# Fitting a nanobody to the helix and loops of a peptidase A2 domain

How does a binder cover a greasy patch ringed with charges? On this peptidase A2 domain-containing protein from Flavobacteriaceae, the site mixes leucines and aromatic rings with lysines and acidic side chains, which lose contact with water when covered. All structures and binding effects here come from computation, not experiment.

Target: MENKYNLGITYKGKIIPNGIPYLKVKIEGIKIPKELKFYENGIDAILDTGAVNSHFAPSFAKLIGVKPIRKEFGNYIVSGGVSENNVYNVDFNINGINNNFKEEFKELPYEFIFPIIFGNEFLIKCKSLNIDFTNKVYTLEL

Starting nanobody: QVQLVESGGGLVQAGGSLRLSCAASGSIANNFYIGWYRQAPGKQRELVAAIVGGGKLNYADSVKGRFTLSRDNAKNTVYLQMNSLKPEDTAVYYCNVIRRGDYWGQGTQVTVSS

Folding the sequences together gives this model.
């Protein structure tokens, strides 16, 4: 039995200049702090097929003040070893998709310029991801 | 962990300019958040300017158009150019890098005389 969203929604989005698909996300139950003012209408997130887990950048997680539900140990190549990472479970919406999502996000052990990474834990619940590098767009079937 | 050292503060007349520097002991190129804050006597520390998401510039309303935030990743340094200074800009200015830890410099005093 597959754990799919199965929404019948085709979402069309844009890739950033280096080829990465991105979205705008609103997290429920938080107030965007003044440090992140320009995210009031949507927090930048990327889709990353190279990531198993979905992630928050550590500074982003700290600034929005969400409480972790647990900690997990992980081994990350770029951090050079095992680290203990917060895990968060948040309700959110994706701008342009009429659905309430709830997913787990793992704190990265290193800083990253995007606040949110959607990994394969999210992507495998979708039907397909198609990236058109010529037209610099992507299609996500949910 | 990272160490931060602010410099460039001093005494300046109203209408003048100062350039603050924040030198980091390691790379800050991939940091989601790098900020400048200030604290005047008897007041809470307040946001002045921040670089967010690798290049988005966020300024407090009180400094927009007068202050410019920039960085030199090769030197691991962040700059705050402060123009048209006013007496109300008098404060200790701190740079801040947030990672898993929250890192602050020791601060640099800016005093604007009327």
């Amino acid at each position: 039995m597959e754990n799919k969203y199965n929404l019948g929604i085709t979402y069309k989005g844009k890739i950033i200049p280096n080829g990465i698909p991105y979205l705008k996300v609103k997290i429920e139950g938080i107030k965007i702090p003044k440090e992140l003012k320009f995210y009031e209408n949507g927090i930048d997130a990327i889709l990353d097929t190279g990531a198993v887990n979905s992630h928050f950048a550590p500074s982003f997680a700290k600034l929005i003040g969400v409480k972790p539900i647990r900690k997990e140990f992980g081994n990350y190549i770029v951090s050079g070893g095992v680290s203990e990472n917060n895990v968060y479970n948040v309700d959110f919406n994706i701008n342009g998709i009429n659905n309430n999502f709830k997913e787990e996000f793992k704190e990265l052990p290193y800083e990253f310029i995007f606040p949110i990474i959607f990994g394969n834990e999210f992507l495998i619940k979708c039907k397909s991801l198609n990236i058109d590098f010529t037209n610099k767009v992507y299609t996500l079937e949910l | 962990q990272v160490q931060l050292v602010e410099s460039g503060g001093g005494l300046v007349q109203a209408g003048g300019s100062l350039r603050l520097s924040c030198a980091a002991s390691g790379s800050i190129a991939n940091n989601f958040y790098i900020g400048w804050y200030r604290q005047a006597p008897g007041k809470q520390r307040e946001l002045v300017a921040a670089i967010v998401g690798g290049g988005k510039l966020n300024y407090a309303d009180s400094v927009k158009g007068r202050f410019t935030l920039s960085r030199d990743n090769a030197k691991n340094t962040v700059y705050l150019q402060m123009n048209s200074l006013k007496p109300e800009d008098t404060a200790v200015y701190y740079c801040n890098v947030i990672r898993r830890g929250d890192y602050w410099g020791q601060g640099t005093q800016v005093t604007v005389s009327s």

Numbering is sequential along each chain, not by an antibody scheme. Each variant is built on, and compared with, the best so far: the working design.

## CDR1 and CDR2 against the target loops

Binder N58 hydrogen-bonds to the backbone of target K34 and E35 and rests against F38. Is N58Y predicted to be an improvement?

Result: No, a step backward. No reliable pose emerges; losing those hydrogen bonds may be costly in this setting.

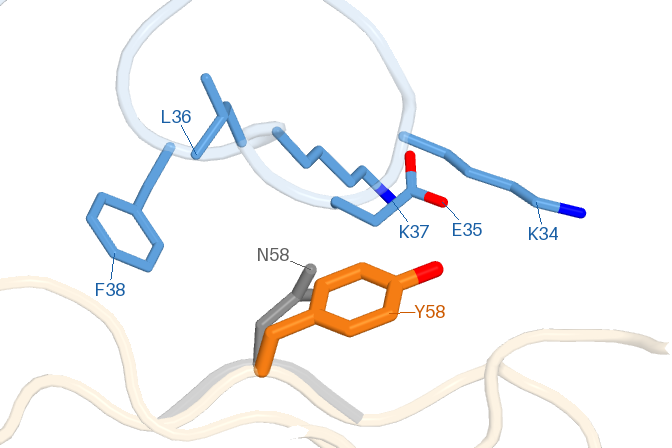
N58Y overlaid on the earlier pose near target K34, E35 and F38, with the old side chain gray, the new one orange and target residues blue. Dashes in these pictures mark polar contacts in a single prediction; the text counts only contacts that most of the models share.

Binder N30 only grazes target E111, F112 and I113. With N30F, does the modelled hold change?

Result: Not really, so N30 stays. The phenylalanine leans on target I113 and its backbone hydrogen-bonds with F112 and I113, without evident benefit.

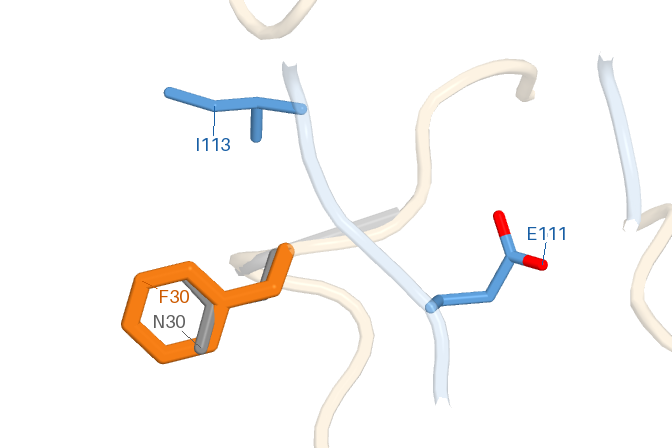
N30F beside target E111 and I113.

Binder N31 lies against target E111, while G53 brushes target Y39 and I113. How would N31K/G53M change the interaction?

Result: It is expected to weaken it. The pose is uncertain, and neither substitution can be blamed separately.

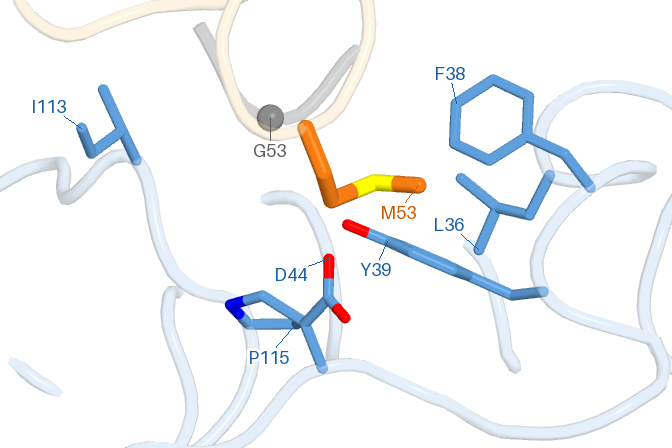
G53M overlaid on the earlier pose near target F38, Y39 and I113.

## The CDR3 arginine and the CDR2 loop

Binder R100 forms a salt bridge with target E107, hydrogen-bonds to N85 and the E84 backbone, and touches P58 and P109. Does R100A improve the prediction?

Result: No, it sets it back. No convincing pose is found, plausibly because alanine lacks arginine's reach and polar tip.

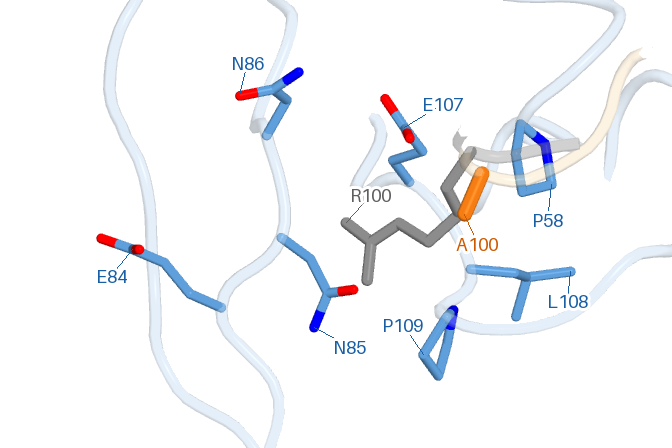
R100A near target E84, N85 and E107.

Binder G53 makes only glancing contact with target Y39 and I113. Does G53L alone alter the predicted grip?

Result: Yes, it loosens it, leaving placement unclear. As with methionine, a bulky side chain may not fit here.

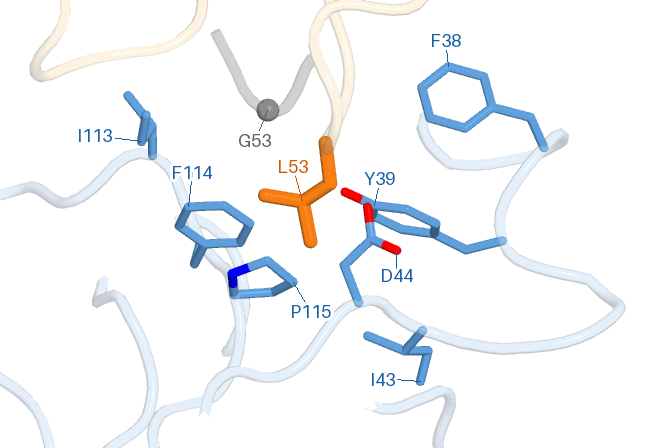
G53L overlaid on the earlier pose near target Y39, I113 and P115.

Binder K56 lies along target F38 and Y39 and forms a salt bridge with D44. What would K56I do?

Result: It is predicted to weaken binding, with no dependable pose. Isoleucine is greasy enough for the rings but cannot pair with the aspartate.

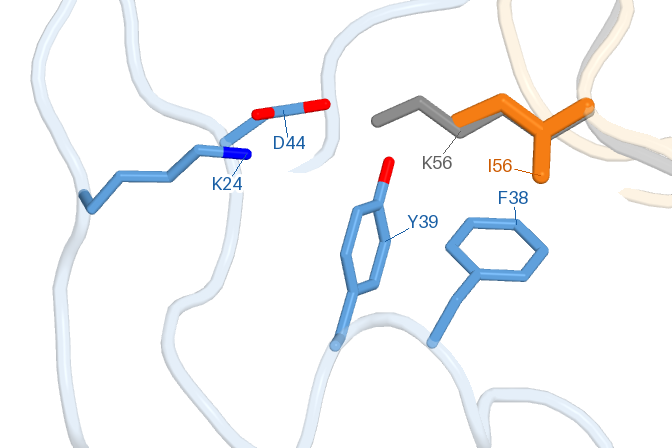
K56I overlaid on the earlier pose near target F38, Y39 and D44.

## Around target E111, the helix and F38

Binder R99 rests against target E111. Is R99K a predicted improvement?

Result: Yes, and it joins the working design. The lysine merely skims target P58, S59, K62 and E111, so contacts do not explain the gain.

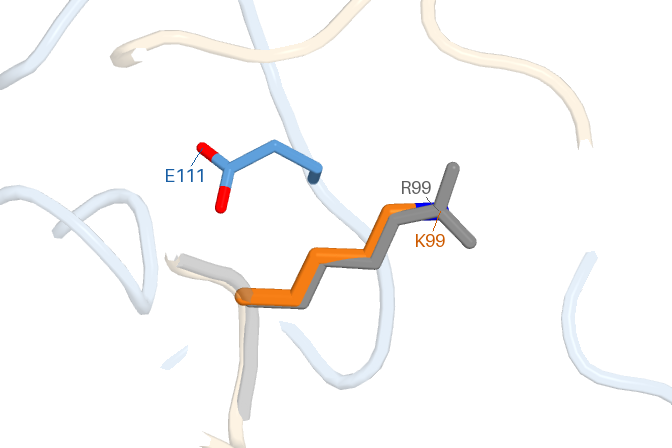
R99K beside target E111.

Binder N31 now just brushes target E111 and I113. With N31Y, does the binder hold on differently?

Result: Yes, its computed hold is far poorer. The pose is unresolved; perhaps this arrangement cannot accommodate the ring.

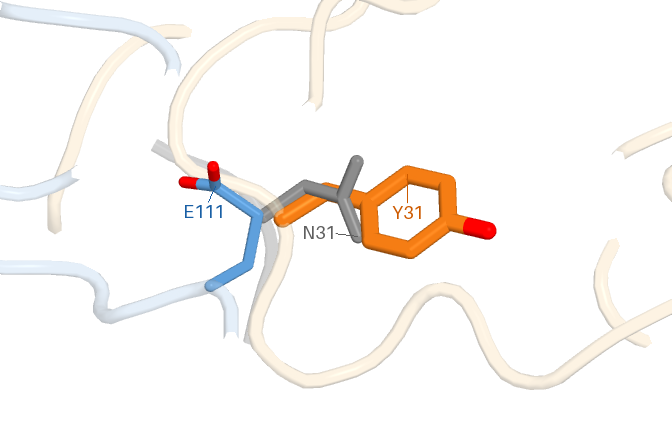
N31Y beside target E111.

Binder I98 sits against S59, K62 and L63 of the target helix. How would I98T affect the interaction?

Result: The model says it would weaken it, and offers no trustworthy pose. Smaller, more polar threonine probably covers the helix less well.

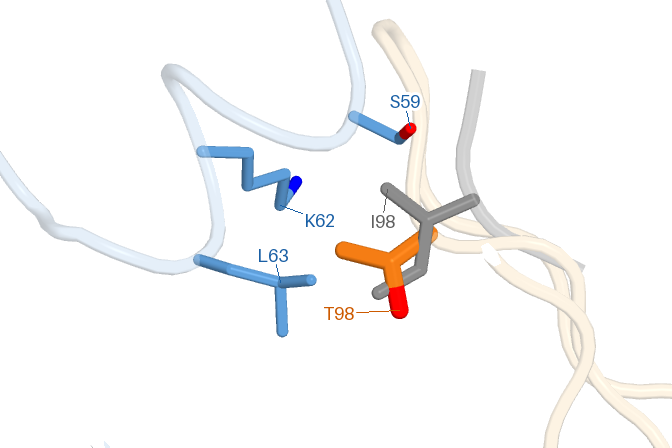
I98T near target S59, K62 and L63.

Binder K56 still touches target F38 and pairs with D44. Would K56L be an improvement?

Result: No, a large predicted step backward, without a settled pose. Leucine, like isoleucine, removes the charge, suggesting that hydrophobic contact cannot replace it here.

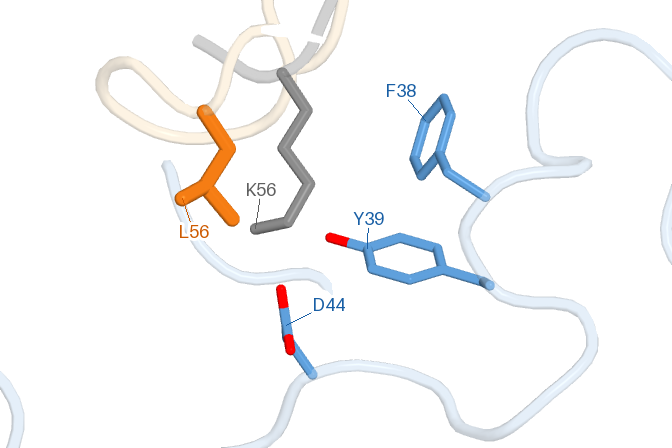
K56L near target F38, Y39 and D44.

## CDR3 along the target helix

Binder I98 remains against target S59, K62 and L63. Does I98P change the modelled hold?

Result: Yes, it holds far better, and I98P is carried forward. Proline keeps contact with target K62 and L63 while its neighbours rearrange. Binder F32 leaves target S59 and L63, meets I113 and forms a backbone hydrogen bond with F112. Binder V97 reaches target E111, and binder R100 leaves target P58. Proline restricts its own backbone, which may shape CDR3 so that CDR1 seats better.

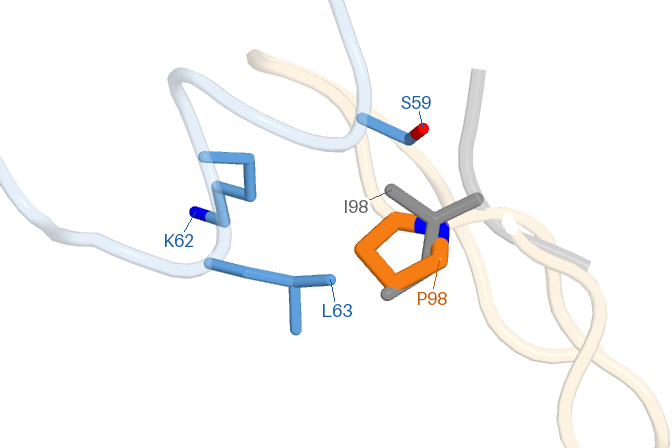
I98P near target S59, K62 and L63.

Binder G54 grazes target I113, and P98 touches target K62 and L63. What would G54P/P98I do?

Result: It would greatly weaken predicted binding. Binder P54 meets target F114, I98 regains target S59, and K99 settles against target E111. Binder F32 returns to target S59 and L63, giving up F112 and I113, and V97 loses target E111. This reversal suggests that losing P98 matters, though G54P may contribute.

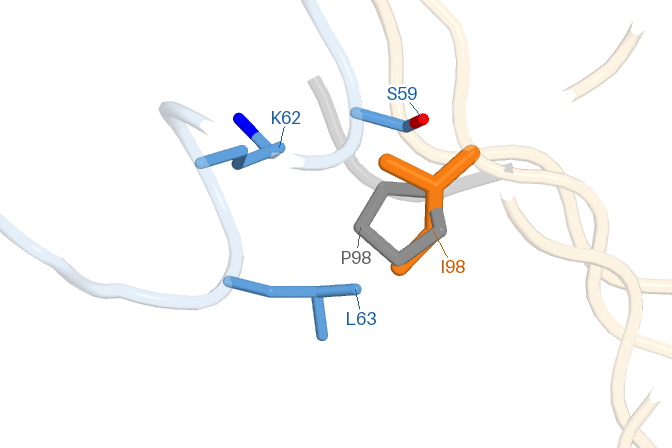
P98I near target S59, K62 and L63.

Binder K99 has only slight contact with target K62. Is K99Q expected to be an improvement?

Result: No, a major setback, with no clear pose. Such slight contact cannot explain it, but both arginine and lysine are positive, so charge may matter.

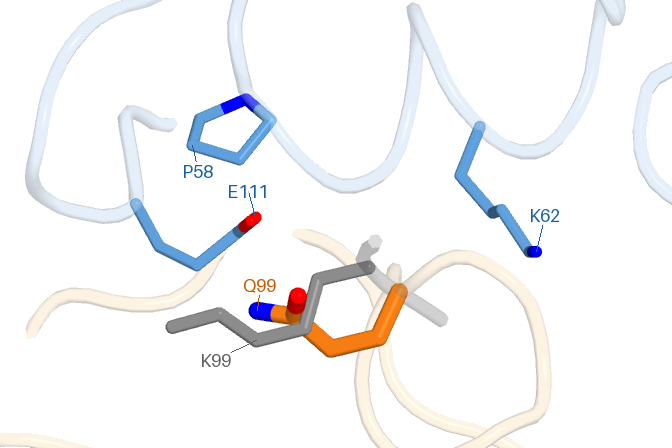
K99Q overlaid on the earlier pose near target P58, K62 and E111.

## Across the three CDRs

In the current working design, binder N31 lies against target E111. Does N31Y change the hold here?

Result: Yes, it is predicted to hold better, and it is kept. Tyrosine also rests on target E111, perhaps offering a broader surface. Only I98P separates this from the earlier N31Y variant, so a substitution's value can depend on another loop.

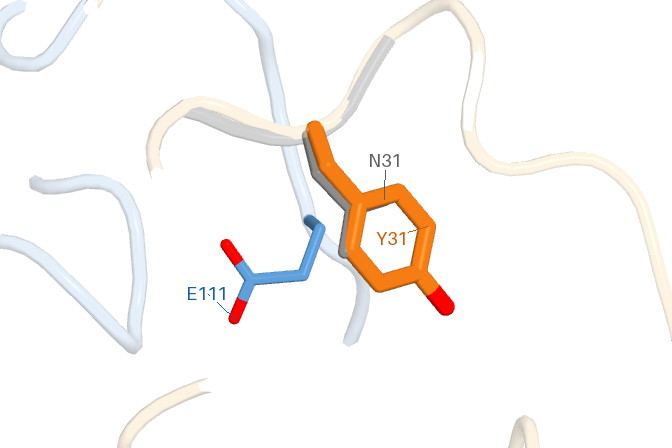
N31Y next to target E111.

Binder Y33 touches target E35 and L63. Binder N58 hydrogen-bonds to target K37 and the backbone of K34 and E35, and contacts F38. How would Y33F/N58Y change things?

Result: It would strengthen the modelled interaction, and both enter the working design. F33 adds target L36 to its contacts, Y58 lies along target K34, E35 and F38, and binder V52 gains target F38. Binder L47 loses target K34, and binder K56 loses its salt bridge to target D44. Better nonpolar packing may outweigh the lost polar bonds. N58Y alone was unfavorable earlier, but the background has changed, so neither substitution gets sole credit.

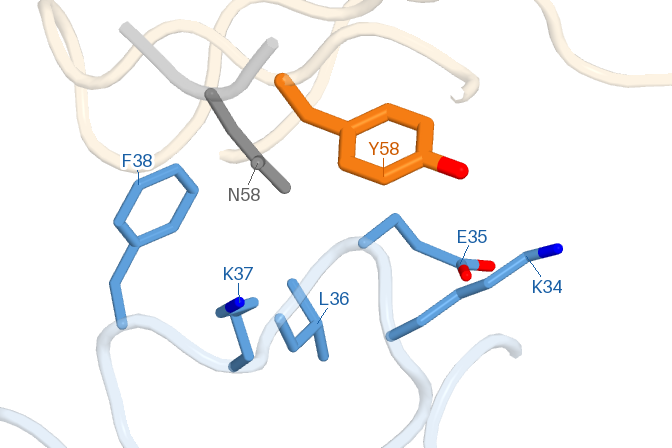
N58Y near target K34, E35 and F38.

Binder P98 now touches target S59, K62 and L63. Does P98A improve the prediction?

Result: No, it falls far behind. Alanine keeps target S59 and L63 but loses K62. Binder F33 loses target L36, V97 loses target E111, and V52 trades target Y39 for L36, while binder K64 approaches the like-charged target K37. Proline's ring probably supplies both contact and loop shape.

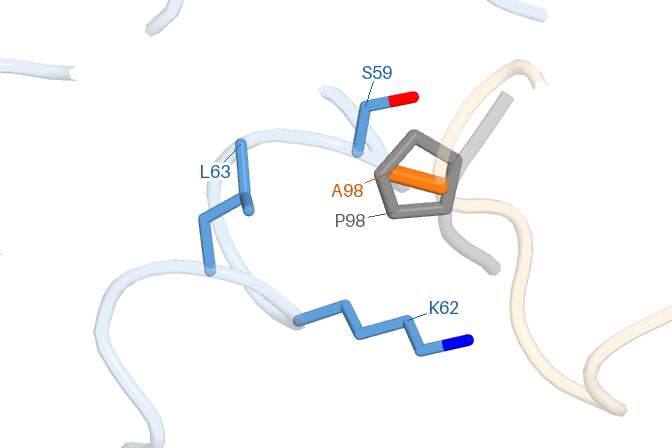
P98A near target S59, K62 and L63.

## The whole interface

The best design carries N31Y/Y33F/N58Y/I98P/R99K. Its predicted binding is far better than the start's, with a confidently modelled interface.

Final nanobody: QVQLVESGGGLVQAGGSLRLSCAASGSIANYFFIGWYRQAPGKQRELVAAIVGGGKLYYADSVKGRFTLSRDNAKNTVYLQMNSLKPEDTAVYYCNVPKRGDYWGQGTQVTVSS

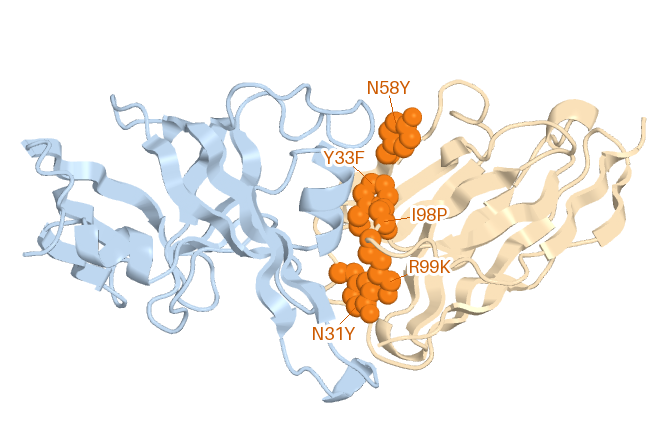
The final complex, target pale blue and binder pale orange, with side chains that differ from the start as orange spheres.

## What this target wants

The predictions favor an aromatic centre. Binder F32, never substituted, nestles among target L36, Y39, F60, I113 and P115, while F33 and Y58, chosen together, cover the loop around target E35. Backbone hydrogen bonds tie binder N30 and F32 to target F112, with no need for a ring at 30.

Against the target helix, they favor proline at binder 98 over isoleucine, threonine or alanine. With that proline present, tyrosine at binder 31 suits target E111.

They also favor positive side chains at binder 56, 99 and 100, particularly lysine at 99. The reasons are not settled: the salt bridges of K56 and R100 are absent from the final model, where R100 still hydrogen-bonds to the target E84 backbone but sits near the like-charged K71.

The predictions argue against bulk at binder 53, branched hydrophobic residues at 56, glutamine at 99 and alanine at 100, each judged only in the background where it was tried.